# Shaping a helical minibinder against ribosomal protein uL22

The target is the bacterial large ribosomal subunit protein uL22.

Target sequence: MKAFLKNYRQSPRKVRLVADLIKGNRVAQAFTQLKALPRRASGPIEQLLASAVANAKNSGISPENLYVENVTVNKGIVMKRSMPRARGSASRINKRTSHIMLTLIEKTVEKKAKKVSKTDKVEKKEKVVKKSKVTKKPEVKAEN

Starting binder: NAARVLARAERRIQILRNIRNWLVRLRRERAAAGGDDDDDDDIDDFIEEIERHSSYIKIRAREKAEKIIAKANQ

The predicted pose of the binder on its target:
Amino acid sequence: MKAFLKNYRQSPRKVRLVADLIKGNRVAQAFTQLKALPRRASGPIEQLLASAVANAKNSGISPENLYVENVTVNKGIVMKRSMPRARGSASRINKRTSHIMLTLIEKTVEKKAKKVSKTDKVEKKEKVVKKSKVTKKPEVKAEN
Amino acid sequence: NAARVLARAERRIQILRNIRNWLVRLRRERAAAGGDDDDDDDIDDFIEEIERHSSYIKIRAREKAEKIIAKANQ
Repeated sequence: MKAFLKNYRQSPRKVRLVADLIKGNRVAQAFTQLKALPRRASGPIEQLLASAVANAKNSGISPENLYVENVTVNKGIVMKRSMPRARGSASRINKRTSHIMLTLIEKTVEKKAKKVSKTDKVEKKEKVVKKSKVTKKPEVKAEN
Repeated sequence: NAARVLARAERRIQILRNIRNWLVRLRRERAAAGGDDDDDDDIDDFIEEIERHSSYIKIRAREKAEKIIAKANQ
């Protein structure tokens, strides 16, 4: 469950702050944070998160169980440009980009399941799938 | 309706306050790890931006609520 954005036109350092903010959070919380932020990078990261959630939905995973596992920000292409100026000299500028990869992980609510499923798991370690075709019922009635 | 406008704004401001607090902790952690002064400046800029935006949200919501109350009193 992941989504990738190449060559987003902003320096990795600025993008990384927003990426680190949402890392480890529930997807719903991450959306709420991204919508509230006044940062330029929030929009593209929000779209990336939405794409990853859509991929998870297509796989049948509920968004409520999804967390942001990791958001990786790497250097993208650096465009080296000469800026024309009125005084007949040119300056060199670097237009940095970022590669952003967002990964989701599915987690379940363990607190409630811990109380109930613990007994069930301990009892059922065996795989007994091969008996599903047996229609035989031992009708051993005490008819005596 | 005016109470709903103010409540929505308060939720947004609380979210921003939580993010601000996280940024303050991040700054402290990076300073303890011998972080770069440029990183600290970026974090401080982010904090200032959040605080300015929170003020804007508060003022905007108050203005909307006042308009609603004034309209109801006509």

All structures and outcomes here are computational predictions, and none comes from a laboratory measurement.

## The surface around the target's Leu37

What I19A and I43M do together is reduce predicted binding. In the binder's first helix, Ile19 spans the target's Leu21, Gln33 and Leu37, whereas alanine reaches only Leu21. In the second helix, Met43 keeps isoleucine's contact with target Leu17. Lost packing at position 19 is a plausible cause, though the swaps are not separated. The starting design remains the incumbent, the best so far.

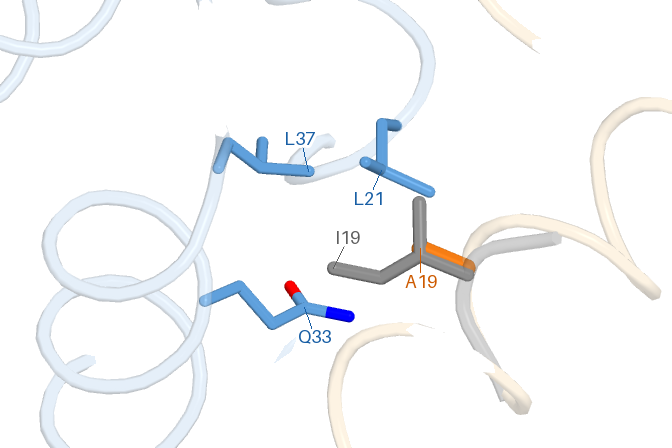
Swap I19A beside target Leu21, Gln33 and Leu37, with the old side chain gray, the new one orange and target residues blue. In every panel, a dashed line is a polar contact in that particular model; the discussion ignores those that don't recur across predictions.

The pair L16F and E49Y is expected to weaken the complex greatly. The binder's Leu16 normally lies against target Ala36 and Leu37, while its Glu49 forms a salt bridge with target Arg39. The variant has no reliable placement, so its contacts are unknown. Crowding by phenylalanine or loss of the charge could be responsible.

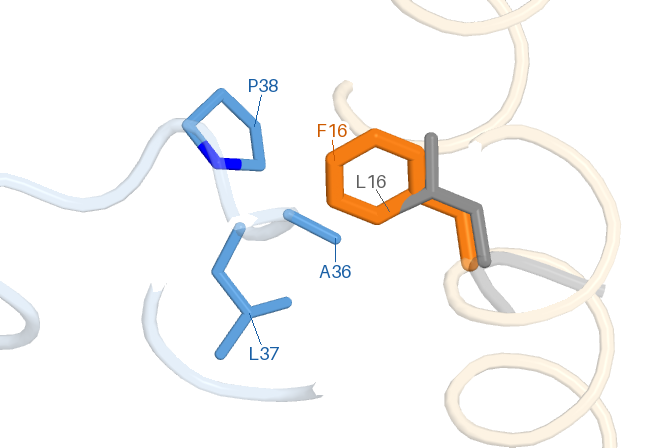
Swap L16F, overlaid on the earlier pose near target Ala36, Leu37 and Pro38.

According to the prediction, the I19V variant binds about as well as the incumbent, which stays. Valine gives up target Gln33 but retains Leu21 and Leu37, and the binder's Ile50 shifts from target Leu37 to Pro38. Covering both leucines may be enough to make the shorter side chain tolerable.

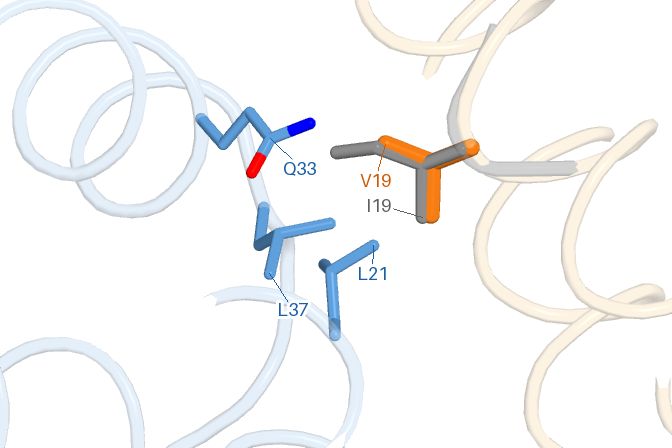
Swap I19V beside target Leu21, Gln33 and Leu37.

Under K58A, the modelled interface becomes neither stronger nor weaker. Neither lysine nor alanine at this second-helix position makes lasting contact with the target, which probably explains the indifference. The swap is not kept.

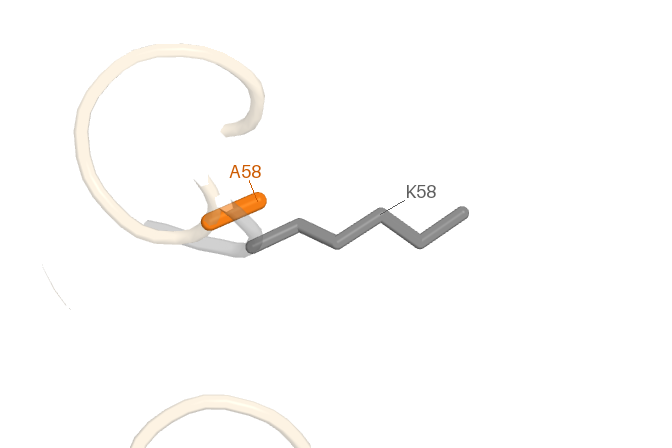
Swap K58A, with no target residue close enough to draw.

Were the binder to take on I19Q and F46M, the predicted result would be improved binding. Gln19 preserves contact with target Leu21 and Leu37 and adds a hydrogen bond to the backbone of Gln33. Its methylenes can cover nonpolar surface while its amide finds a polar partner. Met46 loses phenylalanine's contact with target Val18 but keeps Leu17, Leu37 and Arg39. Nearby, binder Ile50 gains target Pro38, and binder Leu16 leaves Leu37. The credit cannot be divided, and both swaps enter the new incumbent.

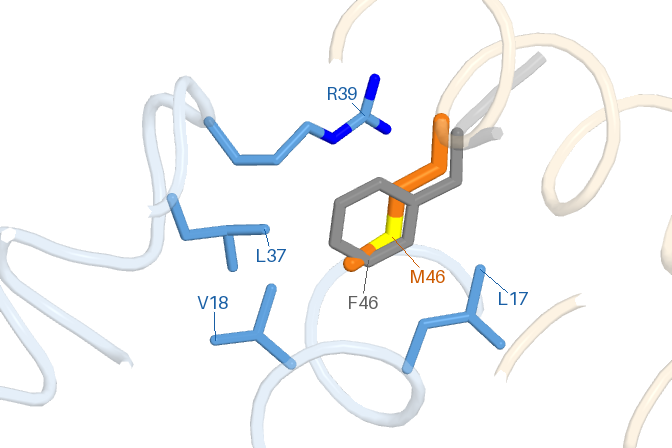
Swap F46M among target Leu17, Val18, Leu37 and Arg39.

What Q19I and H53M do is lower predicted binding. Isoleucine again touches target Leu21, Gln33 and Leu37 but cannot make glutamine's hydrogen bond. Met53 meets target Pro38 as histidine does, although binder Glu49 loses its contact with that proline. The result is consistent with a useful hydrogen bond at position 19, but H53M may also contribute. Neither swap is kept.

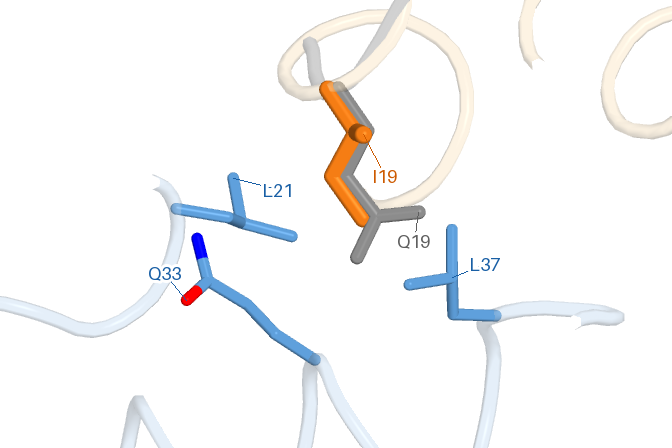
Swap Q19I beside target Leu21, Gln33 and Leu37.

## The face of the binder's second helix

The single swap D42N is expected to weaken the complex severely. The binder's Asp42 forms a salt bridge with target Arg13, and with asparagine the model finds no dependable docking. Because the two side chains are nearly the same size, the negative charge is probably what matters beside this basic stretch of the target.

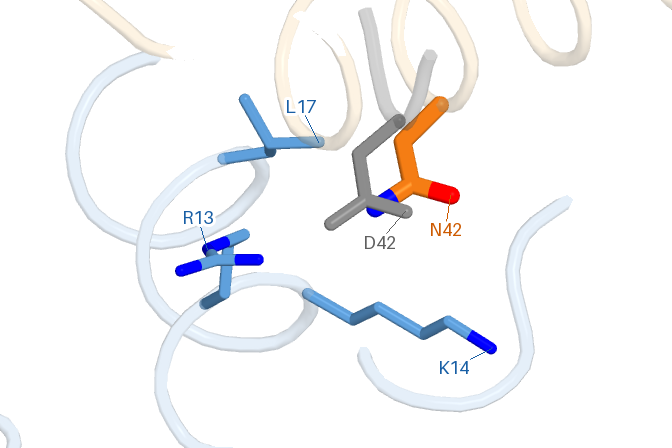
Swap D42N near target Arg13, Lys14 and Leu17.

According to the prediction, the variant with Q19F and M46D binds far worse than the incumbent, and its position on the target is uncertain. Phenylalanine cannot reproduce the hydrogen bond of binder Gln19. Aspartate puts a charge where binder Met46 covers target Leu17 and Leu37, and burying it there could be costly even with Arg39 close by. Either change might account for the loss.

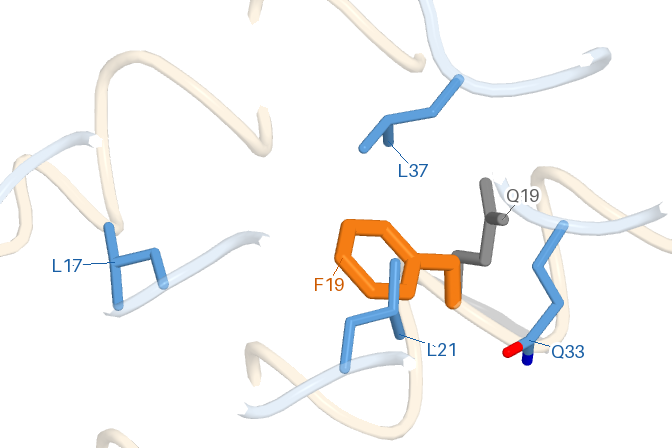
Swap Q19F, overlaid on the earlier pose near target Leu17, Leu21, Gln33 and Leu37.

Under M46W and I50W, the computed interface becomes much weaker. In the incumbent, these residues sit one helical turn apart and together cover target Leu17, Leu37, Pro38 and Arg39. No convincing complex emerges with the tryptophans. Two large, rigid rings may simply need more room than this surface offers.

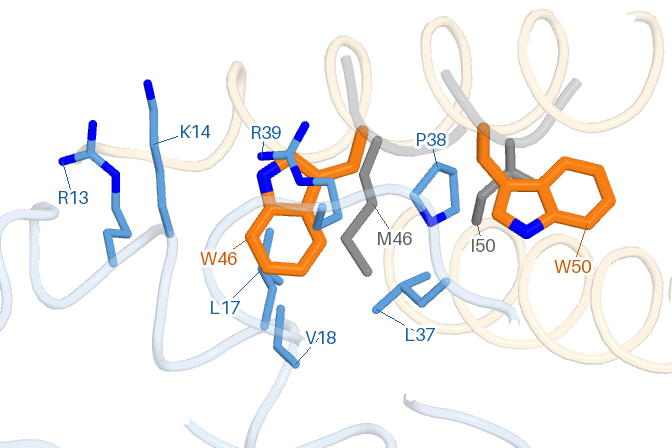
Swaps M46W and I50W, overlaid on the earlier pose around target Leu17, Leu37, Pro38 and Arg39.

Were the binder to take on E49K, the predicted result would be a large loss of binding. The binder's Glu49 rests against target Pro38 and pairs with Arg39. Lysine would bring a positive charge to that arginine, so attraction presumably turns to repulsion. The variant has no trustworthy pose in which to check this, and Glu49 stays.

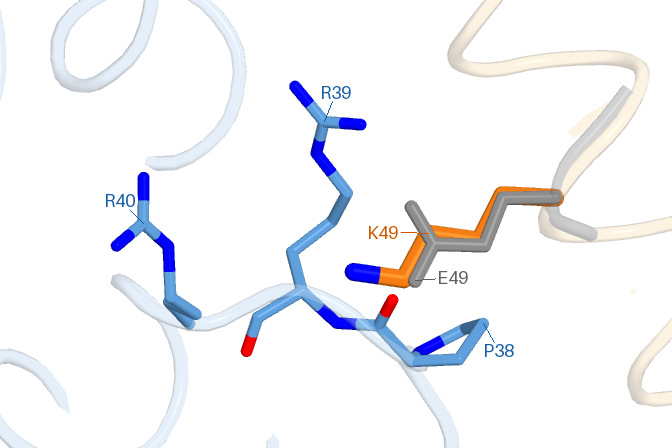
Swap E49K, overlaid on the earlier pose near target Pro38, Arg39 and Arg40.

What D42E does is boost predicted binding. Where aspartate pairs with target Arg13, glutamate lies along Arg13, Lys14 and Leu17 and forms its salt bridge with Arg39. One extra methylene apparently buys both packing and reach while preserving the charge. Although binder Glu49 loses its contact with target Pro38, this variant becomes the incumbent.

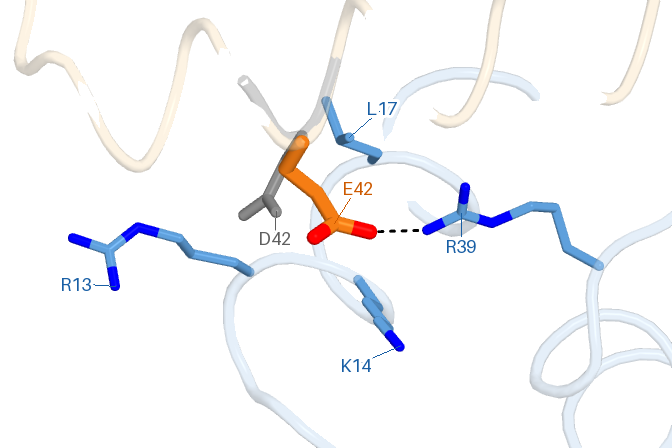
Swap D42E among target Arg13, Lys14, Leu17 and Arg39.

## The flanks of the interface

The pair I15M and L16I is expected to weaken the complex sharply. The binder's Ile15 sits against target Thr32 and Ala36, and its Leu16 also touches Ala36. Both replacements are hydrophobic, yet the model cannot settle on a binding arrangement. Shape may therefore matter here, since one swap removes a branch near the backbone and the other adds one.

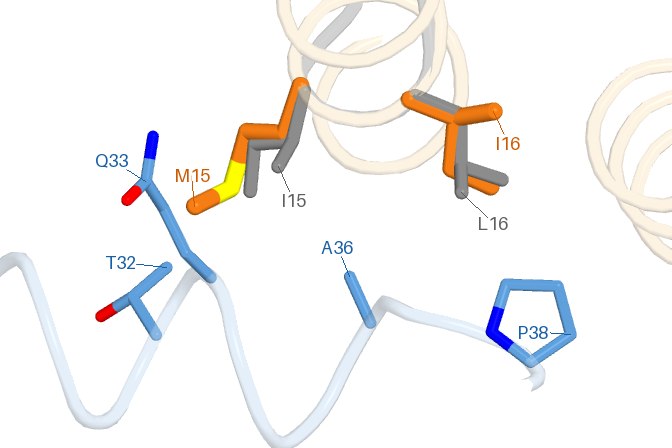
Swaps I15M and L16I, overlaid on the earlier pose near target Thr32, Gln33, Ala36 and Pro38.

According to the prediction, the variant with D40L and A61G binds better than the incumbent, and it takes over with both swaps. Neither second-helix position touches the target consistently, before or after. Elsewhere, binder Arg30 regains the salt bridge with target Asp20 seen in the starting design, and binder Asp39 loses some packing against target Arg13. An indirect adjustment of the helices is possible, but the contacts do not clearly explain the gain.

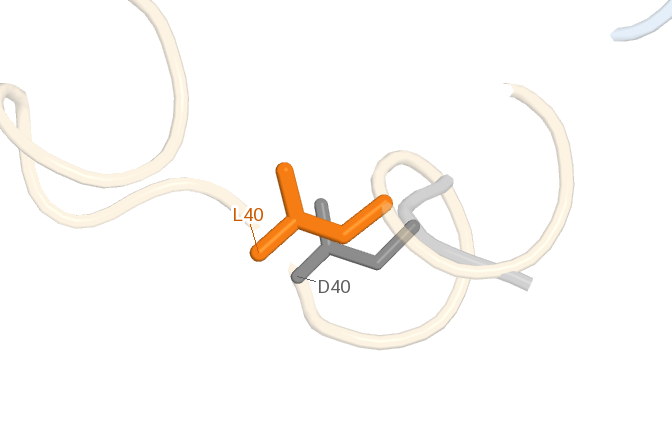
Swap D40L, with no target residue close enough to draw.

Under E42D and H53I, the predicted interface becomes far weaker, with no well-defined pose. The first swap shortens the binder glutamate that reaches target Lys14, Leu17 and Arg39. The second replaces the histidine ring resting on target Pro38 with a branched aliphatic group. This variant alone cannot apportion the loss.

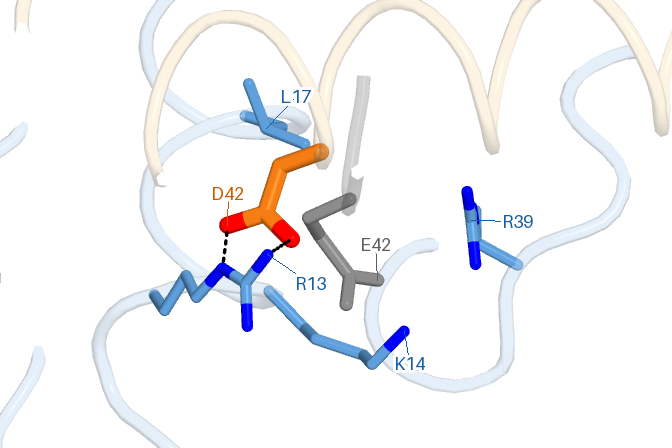
Swap E42D near target Arg13, Lys14, Leu17 and Arg39.

## Contacts with the target's arginines and Ala36

Were the binder to take on D39Q and E49W, the expected result would be a steep loss of binding. The binder's Asp39 pairs with target Arg13, and its Glu49 with target Arg39. Neither replacement can form a salt bridge, and the docking becomes unreliable. The earlier E49K result makes position 49 a suspect, without clearing position 39.

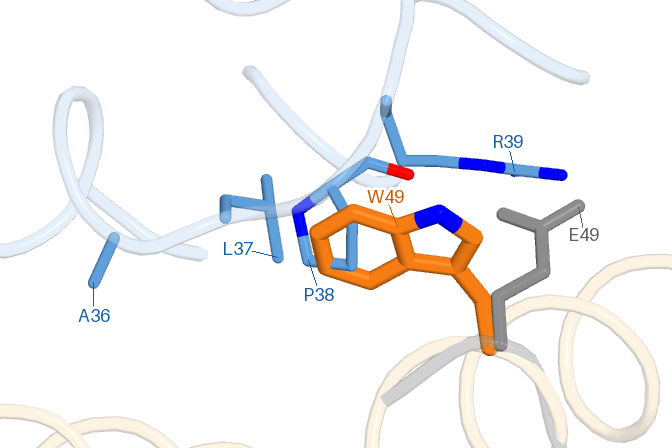
Swap E49W, overlaid on the earlier pose near target Ala36, Leu37, Pro38 and Arg39.

What D39Y and M46F do is cut predicted binding substantially. Binder Tyr39 trades the salt bridge with target Arg13 for contact with Leu17, and Phe46 adds target Val18 to methionine's partners. Binder Gln19 picks up target Leu37, but the salt bridge from binder Arg30 to target Asp20 disappears. The added nonpolar contact does not seem to repay the lost polar pairings, and both swaps are dropped.

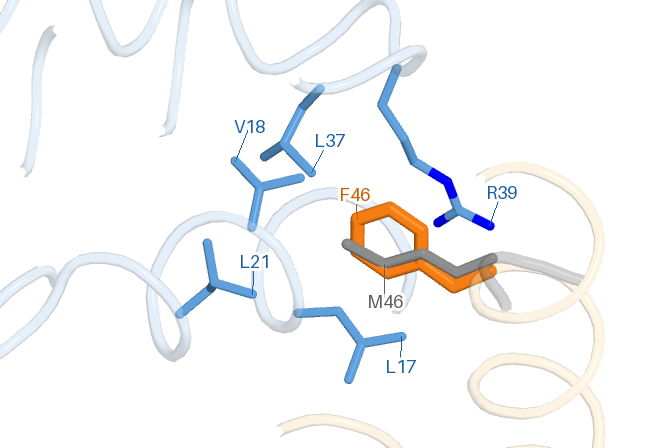
Swap M46F among target Leu17, Val18, Leu21, Leu37 and Arg39.

The swap D39N is expected to leave the complex essentially unchanged. Asparagine replaces the salt bridge to target Arg13 with a hydrogen bond to the same residue. A neutral polar partner thus appears sufficient at binder position 39, in contrast to position 42. The incumbent keeps Asp39.

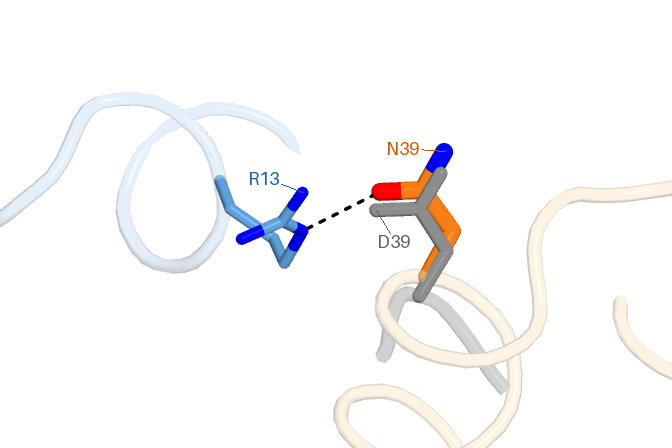
Swap D39N beside target Arg13.

According to the prediction, the variant with E42D alone binds worse than the incumbent. Aspartate returns to pairing with target Arg13 and gives up Lys14, Leu17 and Arg39, while Asp36 in the binder's loop loses its own salt bridge to Arg13. This supports the value of glutamate's length, and Glu42 stays. The decline is milder than with E42D and H53I together, suggesting that H53I adds a penalty of its own.

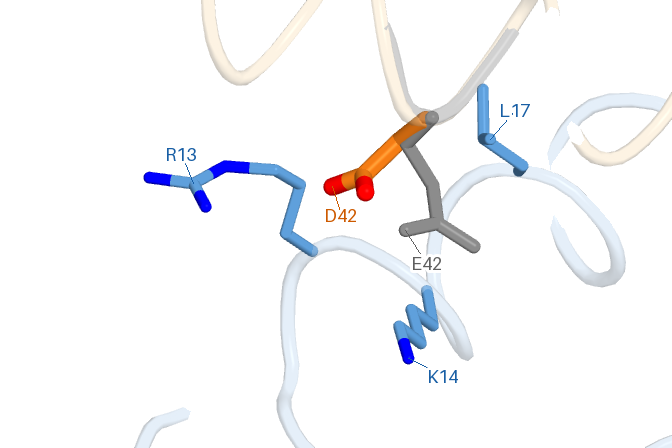
Swap E42D near target Arg13, Lys14 and Leu17.

Under I15A, the modelled interface becomes much weaker. The binder's Ile15 covers target Thr32 and Ala36, and without it no credible pose is found. Alanine suits a helix well, so the likelier problem is that its methyl group is too small to fill this contact. The incumbent keeps isoleucine.

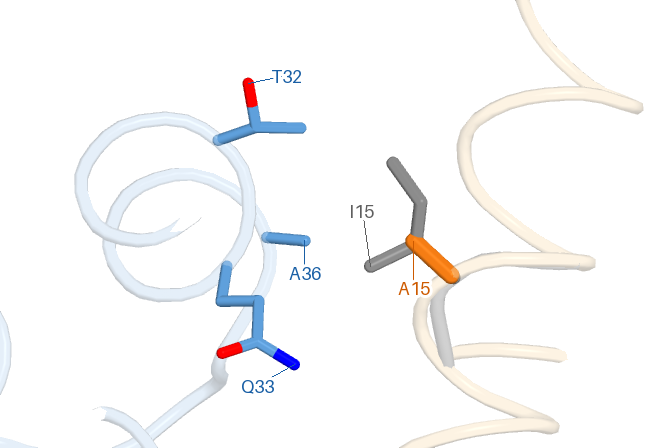
Swap I15A, overlaid on the earlier pose near target Thr32, Gln33 and Ala36.

## The interface as a whole

The best design carries I19Q, D40L, D42E, F46M and A61G. It has a confidently modelled interface and is predicted to bind far better than the starting binder.

Final binder: NAARVLARAERRIQILRNQRNWLVRLRRERAAAGGDDDDLDEIDDMIEEIERHSSYIKIRGREKAEKIIAKANQ

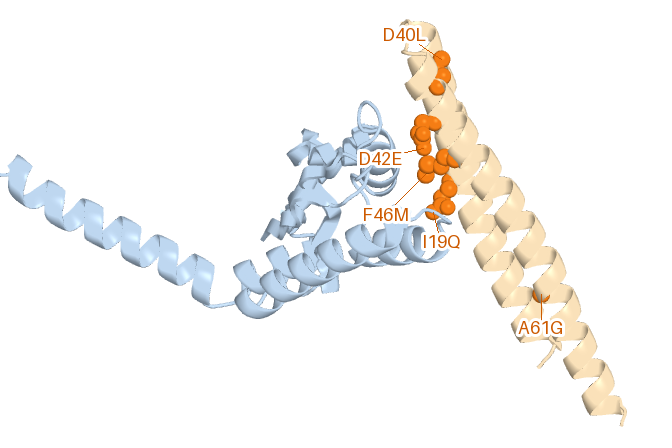
The whole final complex, with the target pale blue, the binder pale orange and side chains that differ from the start as orange spheres.

The predictions favor a binder that covers the target's nonpolar patch with moderately sized side chains and offers acids to the arginines beside it. On the first helix, that means Ile15 against target Thr32 and Ala36, and Gln19 touching Leu21 while hydrogen bonding to the Gln33 backbone. On the second, Ile43, Met46, Ile50 and His53 cover target Leu17, Leu37 and Pro38. The preferences for Gln19 and Met46 rest on paired swaps. Binder Trp22 and Arg30, never varied, meet the target around Asp20.

Among the binder's acids, position 42 favors both a negative charge and glutamate's reach, and position 49 favors glutamate facing target Arg39. Position 39 accepts either aspartate or asparagine against target Arg13. The predictions discourage shrinking Ile15, neutralizing or shortening the acid at 42, and placing a positive charge at 49. Every variant that introduces a bulky aromatic at the interface also fares badly, although each carries a second swap.